# A nanobody against a helical face of Helicobacter acylphosphatase

A glutamate projects from a helix of Helicobacter acylphosphatase, and a loop of the starting nanobody wraps it in backbone hydrogen bonds. The structures here are computed, and each outcome reflects a prediction about the interface rather than a measurement of binding.

Target sequence: MIKTLKIKVTGKVQGVGYRKFSKAKADALKITGWSKNLSDGSVEIYAQGDGVHLENFLSLLKTGPIKAQVEDVKFETIADQNFSHFEILE

Starting nanobody, 118 residues: QVQLQESGGGLVQAGGSLRLSCTTSGFTRNIGYMSWFRQAPGEEREFVGRIGAFLGTTRYADSVKGRFTISRDNAKNTFYLQMNSLKTEDTAVYYCAAYDIIDRRYYWGQGTQVTVSS

The predicted pose of the binder on its target:
């Protein structure tokens, strides 16, 4: 079943390759959406895909790339949106 | 360090049902999957099923699919294995396990015996 999640990742997660990490994992899991650095130091991610793949994606987001220190991954299910691919937003 | 405690094992006749419980405590922040495994005497420990910690997605071994159901009650820090249509070959010690994403390892309970008699 396809779901869409709004995700907020907090910790030392900007300037550490987090968005590139998230795109690589999303592409491998056939997840569409985007990732973006927020002004409060967090990373915001919208992720749409199969629920089983989103479960794996959330686990990978909790780990993060080597240079990251992930403190928390919060998420909520939101209405489906129209994404064609996963992109990094500036 | 997560701690796990199984309960609900016992003796049941073939065709019957039994529900196992696994109560979790301690540090659970990094747990990604809660799983059930089983081990019959002289056999290797085998995967039964799991439930994802974030979205509650489930997977089952083919040998139990359609007969066993995993569920969770986050308010009680407990997850369950509902076993229906039990067969004598389901006889085993059943273990709950938690997979820690950061440590990349399982933490295990002590096990609970399930015996299915004909």
């Amino acid at each position: 079943m396809i779901k869409t999640l709004k995700i907020k990742v907090t910790g030392k997660v900007q300037g550490v390759g987090y968005r590139k990490f998230s795109k690589a994992k999303a592409d491998a899991l056939k997840i569409t959406g985007w990732s973006k650095n927020l002004s409060d130091g967090s990373v915001e991610i919208y992720a749409q895909g199969d629920g089983v793949h989103l479960e794996n994606f959330l686990s990978l987001l909790k780990t993060g790339p080597i240079k990251a220190q992930v403190e928390d991954v919060k998420f909520e299910t939101i209405a489906d949106q129209n994404f064609s691919h996963f992109e990094i937003l500036e | 360090q997560v701690q796990l405690q199984e309960s609900g094992g016992g003796l049941v006749q073939a065709g019957g049902s039994l529900r196992l419980s696994c109560t979790t405590s301690g540090f659970t922040r990094n747990i990604g999957y809660m799983s059930w495994f089983r081990q019959a005497p002289g056999e290797e420990r085998e995967f039964v099923g799991r439930i994802g910690a974030f979205l509650g997605t489930t997977r089952y071994a083919d040998s139990v699919k359609g007969r066993f159901t995993i569920s969770r009650d986050n308010a009680k820090n407990t997850f369950y294995l509902q076993m229906n249509s039990l067969k004598t070959e389901d006889t085993a010690v059943y273990y709950c396990a938690a997979y820690d994403i950061i440590d990349r390892r399982y933490y295990w309970g002590q096990g609970t015996q399930v015996t299915v008699s004909s």

Numbering runs sequentially along each chain and follows no antibody scheme. The glutamate is target Glu55, held by binder residues 53 to 57 in CDR2, the second of the three binding loops. Binder Phe54 and Leu55 cover an adjacent hydrophobic patch, while CDR1 and CDR3 reach along the helix toward target Lys62. Each candidate is made by mutating the parent, the best binder design so far, and is compared with it.

## CDR2 and its flanks

The first candidate changes Arg29 to Asp in CDR1 and Gly52 to Arg in CDR2. Arg29 lies near the like charge of target Lys62, and Gly52 grazes target Glu55. The pair is predicted to be very harmful, and no reliable complex emerges. Aspartate should suit a nearby lysine, so crowding by the new arginine is the likelier cause, although the two effects are not separated.

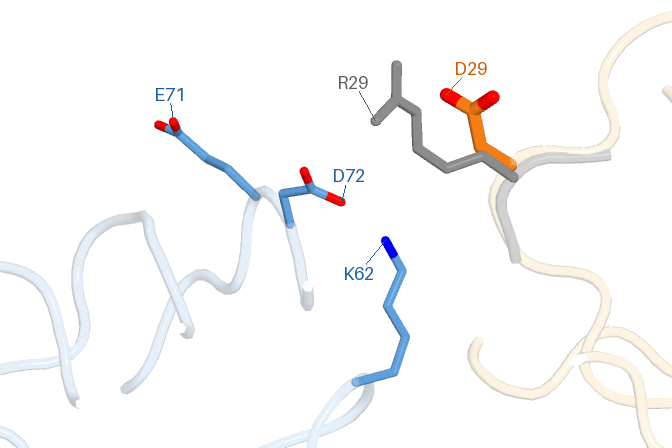
Arg29 to Asp is laid onto the parent's pose, with the old side chain gray, the new one orange, and target Lys62, Glu71 and Asp72 blue. Here and below, any dashes link polar atoms that lie close in one sampled model; the text counts only contacts that most of the models share.

Ala53 to Ile enlarges a CDR2 residue whose backbone bonds to target Glu55. This candidate is expected to be a much weaker binder. It has no dependable pose, and the original backbone contact does not explain why.

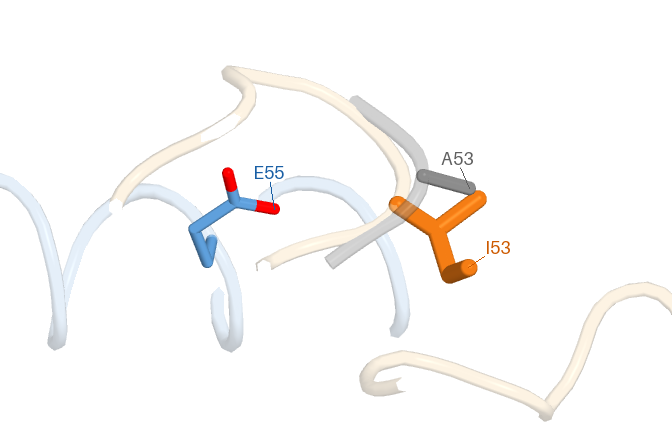
Ala53 to Ile is shown beside target Glu55.

Phe54 to Asn and Leu55 to Arg make the tip of CDR2 polar. Both original side chains rest on target Leu58 and Phe75, and Leu55 also reaches target Leu5 and Leu54. The change is predicted to be severely harmful. The binder cannot be placed with confidence, probably because an amide and a charged group make poor partners for a hydrophobic patch.

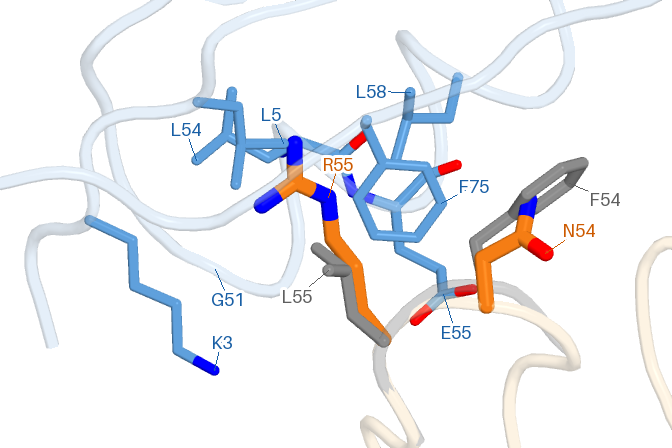
Phe54 to Asn and Leu55 to Arg are laid onto the parent's pose near target Leu5, Leu54, Glu55, Leu58 and Phe75.

Gly32 to Ser in CDR1 comes with Gly52 to Glu in CDR2. These glycines lightly touch target Ser59 and Glu55, respectively. A much weaker binder is expected, and the model settles on no clear complex. Both candidates that replace Gly52 lose the pose, which suggests little room there, and a glutamate could also repel target Glu55.

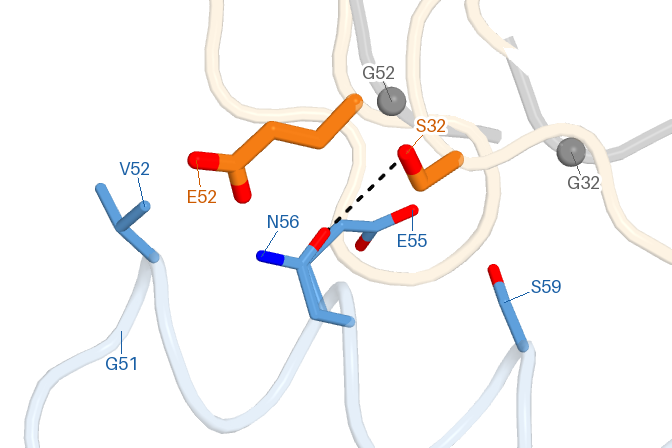
Gly32 to Ser and Gly52 to Glu appear with target Val52, Glu55, Asn56 and Ser59.

In CDR3, Ile102 to Asp replaces a residue that skims target Lys62 and Thr63. The mutation is predicted to be harmful. Aspartate forms a hydrogen bond to Thr63, while binder Asn30 settles against Lys62 and binder Arg29 leaves that charge behind. The new bond may not repay the cost of stripping water from a carboxylate.

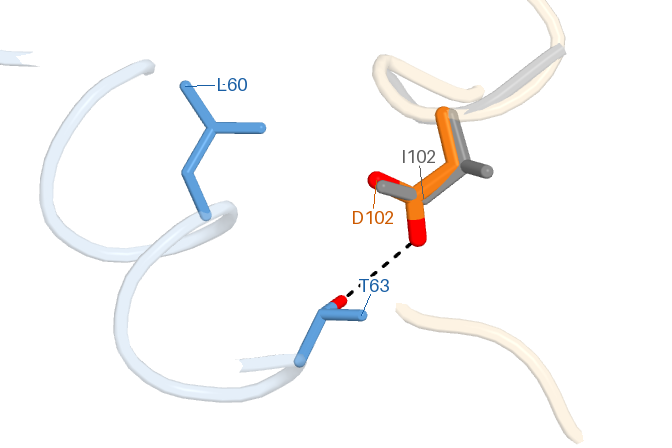
Ile102 to Asp is shown by target Leu60 and Thr63, with the parent laid onto the new pose.

Phe54 to Leu and Gly56 to Arg alter CDR2 residues whose backbones bond to target Glu55. Phe54 also covers target Leu58, Ser59 and Phe75. Together they are predicted to be very harmful, leaving no trustworthy pose. Leucine offers less surface than the ring, and arginine may distort a turn that needs glycine. Either could be responsible.

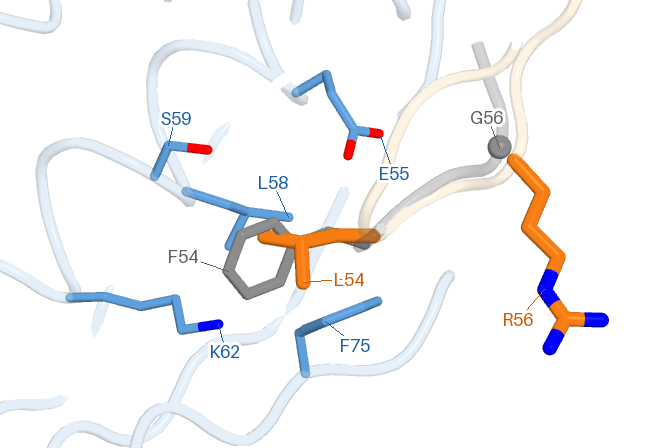
Phe54 to Leu and Gly56 to Arg are drawn with target Glu55, Leu58, Ser59, Lys62 and Phe75.

## The helix around target Asn56 and Ser59

Still on the starting design, Asn30 to Gly and Gly32 to Ser modify CDR1, where the original residues only brush target Lys62 and Ser59, respectively. This candidate is expected to be a stronger binder and becomes the parent. Ser32 packs against target Asn56 and hydrogen-bonds to it, and the backbones of binder Gly30 and Ile31 bond to target Ser59. Binder Arg29 no longer crowds the charge of Lys62, although CDR2 gives up some packing. Glycine may let the loop approach the helix while serine anchors it, but neither mutation can claim the gain alone.

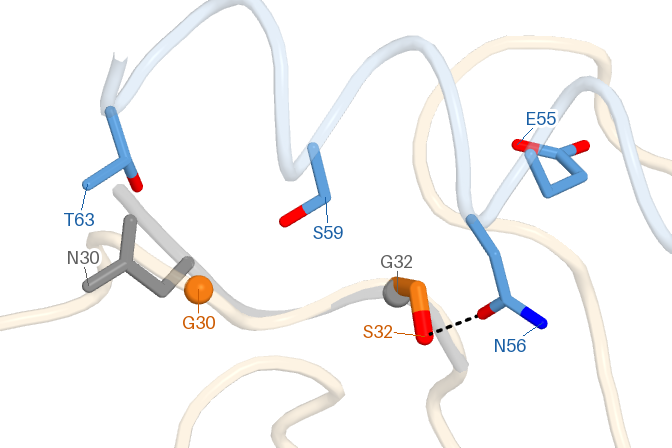
Asn30 to Gly and Gly32 to Ser appear near target Glu55, Asn56, Ser59 and Thr63, with the parent laid onto the new pose.

Ser32 to Lys puts a long, charged chain in place of the hydroxyl that meets target Asn56. It is predicted to be very harmful. No convincing complex remains, plausibly because lysine cannot fit where serine lies against the helix.

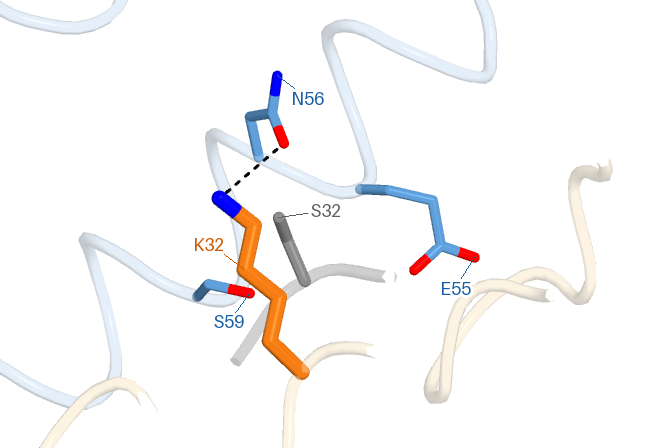
Ser32 to Lys is shown with target Glu55, Asn56 and Ser59.

Arg50 to Lys in CDR2 accompanies Ile101 to Leu in CDR3. Arg50 has marginal contact with target Val52, and Ile101 now rests on target Asn56 and Leu60. The pair is predicted to be harmless but brings no gain, so the parent stays. Lys50 makes no lasting contact and Leu101 keeps the same partners, as befits conservative substitutions.

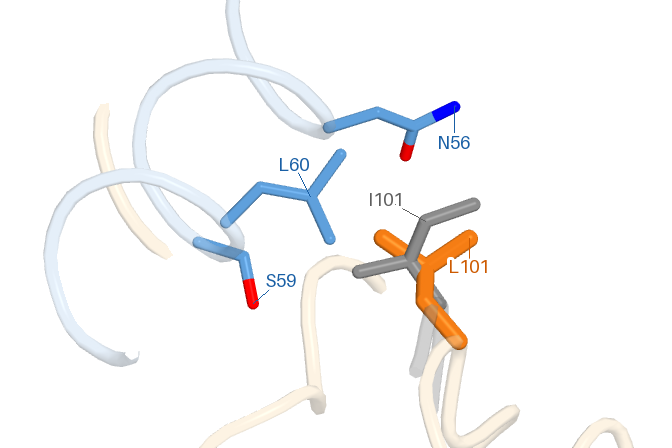
Ile101 to Leu is drawn beside target Asn56, Ser59 and Leu60.

The next candidate pairs Ser32 to Phe with Ile101 to Leu, at positions that both touch target Asn56. It is expected to be a far weaker binder, and its placement is uncertain. Since Leu101 is tolerated in the preceding candidate, suspicion falls on the bulky ring at position 32.

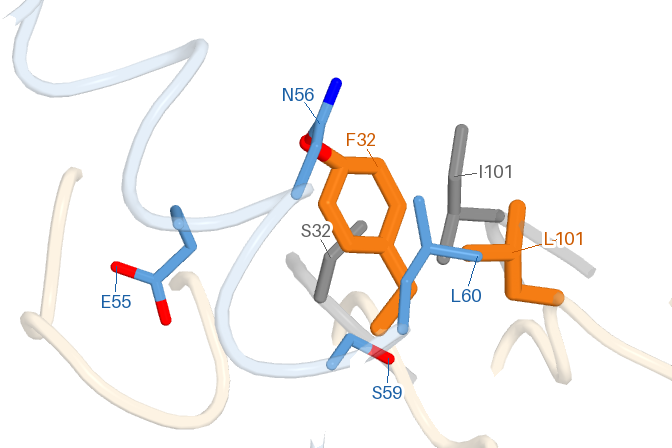
Ser32 to Phe and Ile101 to Leu appear with target Glu55, Asn56, Ser59 and Leu60.

Tyr33 to Ser is combined with Ile101 to Gln. The CDR1 tyrosine lies on target Val52 and Glu55 and bonds to the Val52 backbone, while Ile101 meets target Asn56 and Leu60. These mutations are predicted to be very harmful. Gln101 preserves its packing, but Ser33 has no stable contact, so loss of the ring is the likelier explanation.

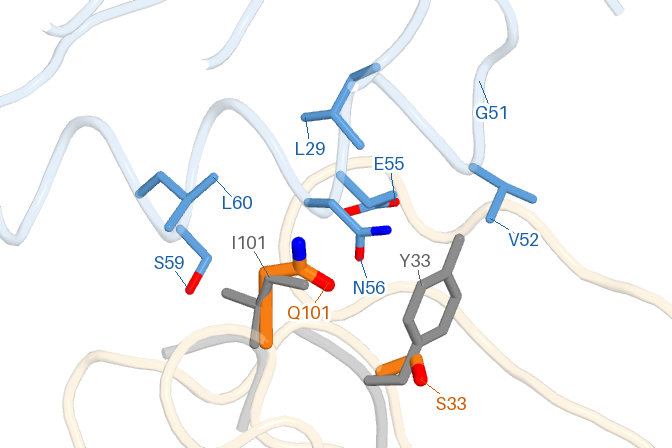
Tyr33 to Ser and Ile101 to Gln are shown near target Val52, Glu55, Asn56 and Leu60.

## From target Val52 to Thr63

Thr57 to His and Ile102 to Tyr place rings toward opposite ends of the helix. In this parent, Thr57 only grazes target Glu55, and Ile102 leans on target Thr63. A weaker binder is expected. His57 reaches target Lys3, and Tyr102 spreads over target Leu60 and Thr63. These added contacts do not explain the decline.

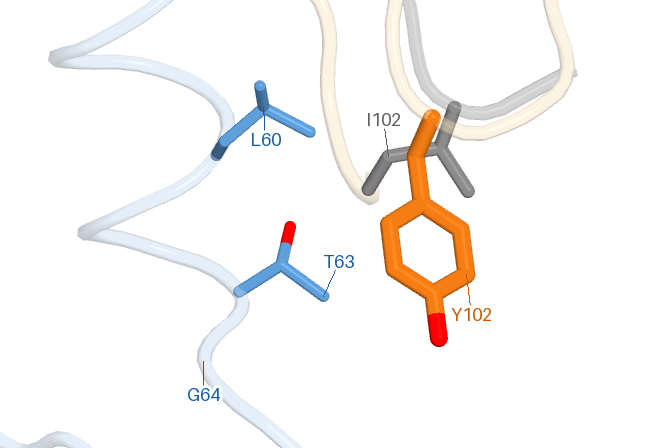
Ile102 to Tyr is drawn with target Leu60, Thr63 and Gly64.

Ala53 to Ile returns, now with Ile102 to Val. Ala53 bonds through its backbone to target Glu55, and Ile102 touches target Thr63. The combination is predicted to be helpful, and both mutations pass into the new parent. Each position keeps its contact. Binder Arg29, Phe54 and Thr57 gain packing on target Lys62, Glu55 and Gly51, respectively, while binder Gly30 loses its bond to target Ser59. Because Ile53 alone is predicted to be very harmful in the starting design, its effect appears to depend on context, perhaps the remodelled CDR1 or the accompanying valine.

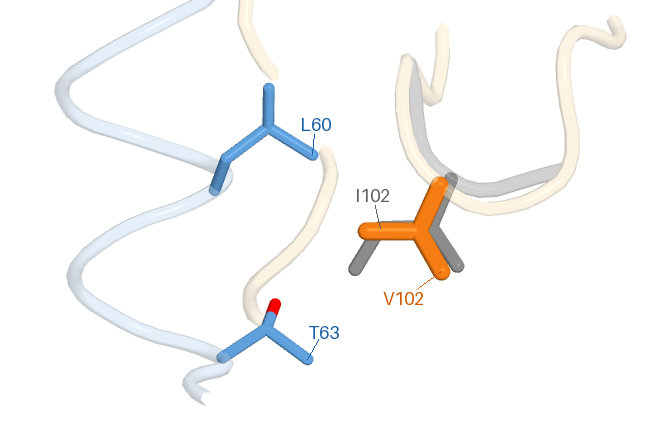
Ile102 to Val is shown beside target Leu60 and Thr63.

Ile31 to Lys and Leu55 to Tyr follow. The Ile31 backbone bonds to target Ser59, and Leu55 nestles against target Leu5, Glu55 and Phe75. This candidate is expected to be a much weaker binder. It lacks a well-defined pose. Tyrosine may be too large or polar for the leucine's place, though the lysine could contribute.

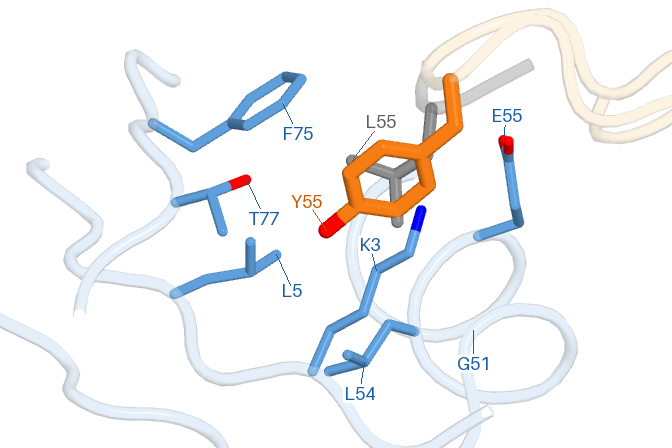
Leu55 to Tyr appears among target Lys3, Leu5, Leu54, Glu55 and Phe75.

Tyr33 to Phe removes the hydroxyl from a residue that bonds to the backbone of target Val52 and covers target Val52 and Glu55. A stronger binder is expected, and this candidate becomes the parent. The ring keeps its packing, binder Gly30 regains its bond to target Ser59, and binder Leu55 again touches target Leu54. The ring seems to be what matters, and burying the hydroxyl may cost more than its hydrogen bond returns.

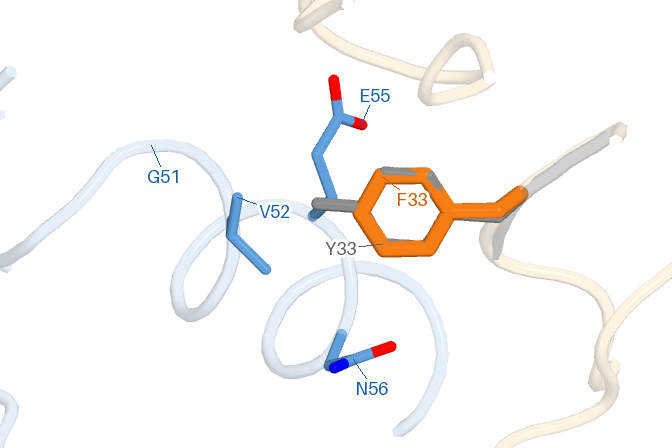
Tyr33 to Phe is drawn with target Gly51, Val52, Glu55 and Asn56.

## Backbone contacts of CDR1 and CDR2

Gly30 to Leu and Ser32 to Lys enlarge the small residues that bond to target Ser59 and Asn56, respectively. The pair is predicted to be severely harmful, with no credible complex. Lys32 alone has this effect in an earlier parent, so the result says little about Leu30.

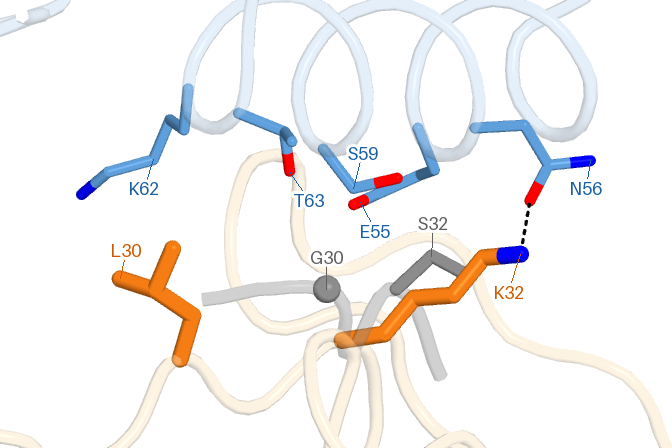
Gly30 to Leu and Ser32 to Lys are shown near target Asn56, Ser59, Lys62 and Thr63.

Ile31 to Gln changes a residue that meets target Ser59 through its backbone. The candidate is expected to be a weaker binder. That bond survives and the backbone of binder Arg29 gains one to target Thr63, but binder Leu55 slips off target Leu54. Isoleucine may help support the loops, an effect these contacts cannot establish.

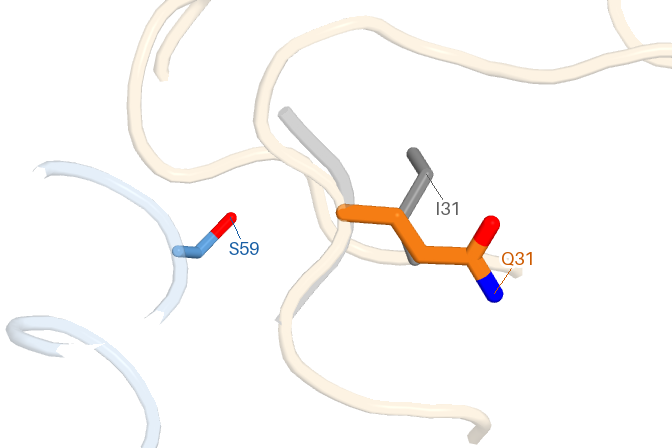
Ile31 to Gln appears beside target Ser59.

Arg29 to Asp is now paired with Ile101 to Val. Arg29 lies along target Lys62 and Thr63 with its backbone bonded to target Ser59, and Ile101 touches target Asn56 and Leu60. The mutations are predicted to be harmless, without enough benefit to replace the parent. Asp29 forms a salt bridge with Lys62 and Val101 keeps its partners, but binder Gly30 loses its bond to Ser59 and binder Leu55 its contact with target Leu54. These losses may offset the bridge, which could itself be worth little if exposed to water.

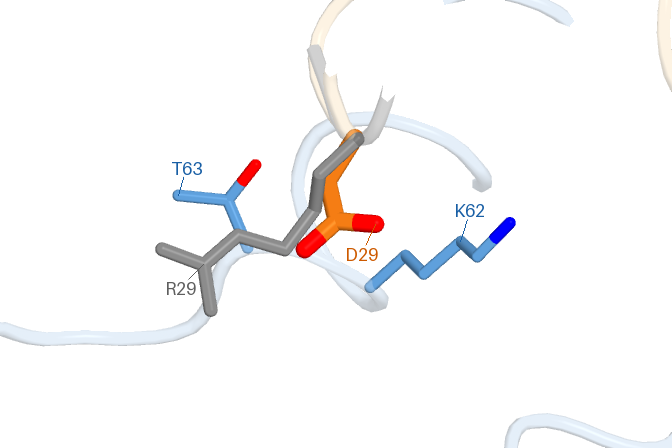
Arg29 to Asp is drawn with target Lys62 and Thr63.

Ile53 to Gln puts a polar side chain on a backbone that bonds to target Glu55. Binding is expected to be about the same, and the parent is retained. The bond persists, suggesting that in this setting the main chain does the work.

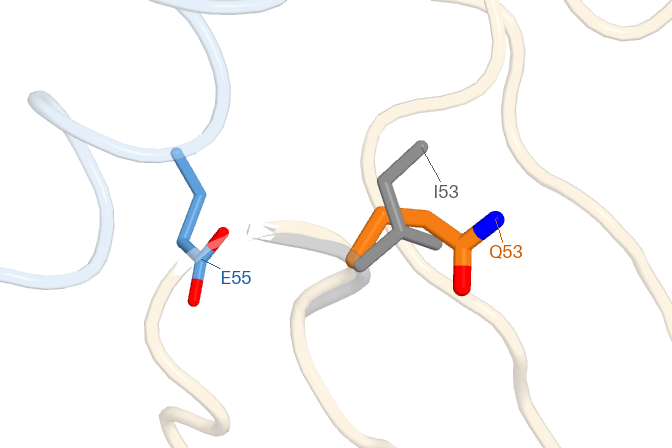
Ile53 to Gln is shown next to target Glu55.

## The whole interface

The best design carries Asn30 to Gly, Gly32 to Ser, Tyr33 to Phe, Ala53 to Ile and Ile102 to Val. It is expected to be a much stronger binder than the starting nanobody, and its interface is modelled with confidence.

Final sequence: QVQLQESGGGLVQAGGSLRLSCTTSGFTRGISFMSWFRQAPGEEREFVGRIGIFLGTTRYADSVKGRFTISRDNAKNTFYLQMNSLKTEDTAVYYCAAYDIVDRRYYWGQGTQVTVSS

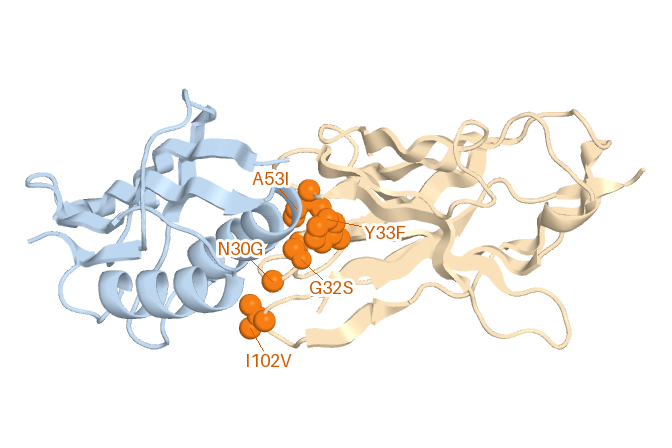
The final complex shows the target in pale blue and the binder in pale orange, with side chains that differ from the start as orange spheres.

The predictions favor a binder that cradles target Glu55 with the backbone of residues 53 to 57 and the hydroxyl of Thr57, while its Phe54 and Leu55 cover the patch formed by target Leu5, Leu54, Leu58 and Phe75. In CDR1 they favor a backbone close to target Ser59, with glycine at 30 and isoleucine at 31, a small hydrogen-bonding serine at 32 for target Asn56, and a plain aromatic ring at 33 for target Val52 and Glu55. Modest aliphatic side chains suit binder positions 101 and 102, against target Leu60 and Thr63.

Binder positions 29, 50 and 101 accept some variation, as does 53 in the later parent. The predictions disfavor bulk at 32 and aspartate at 102. On the less direct evidence of paired mutations, they also disfavor charged replacements for Gly52 or Gly56, polar groups at 54 and 55, and loss of the ring at 33.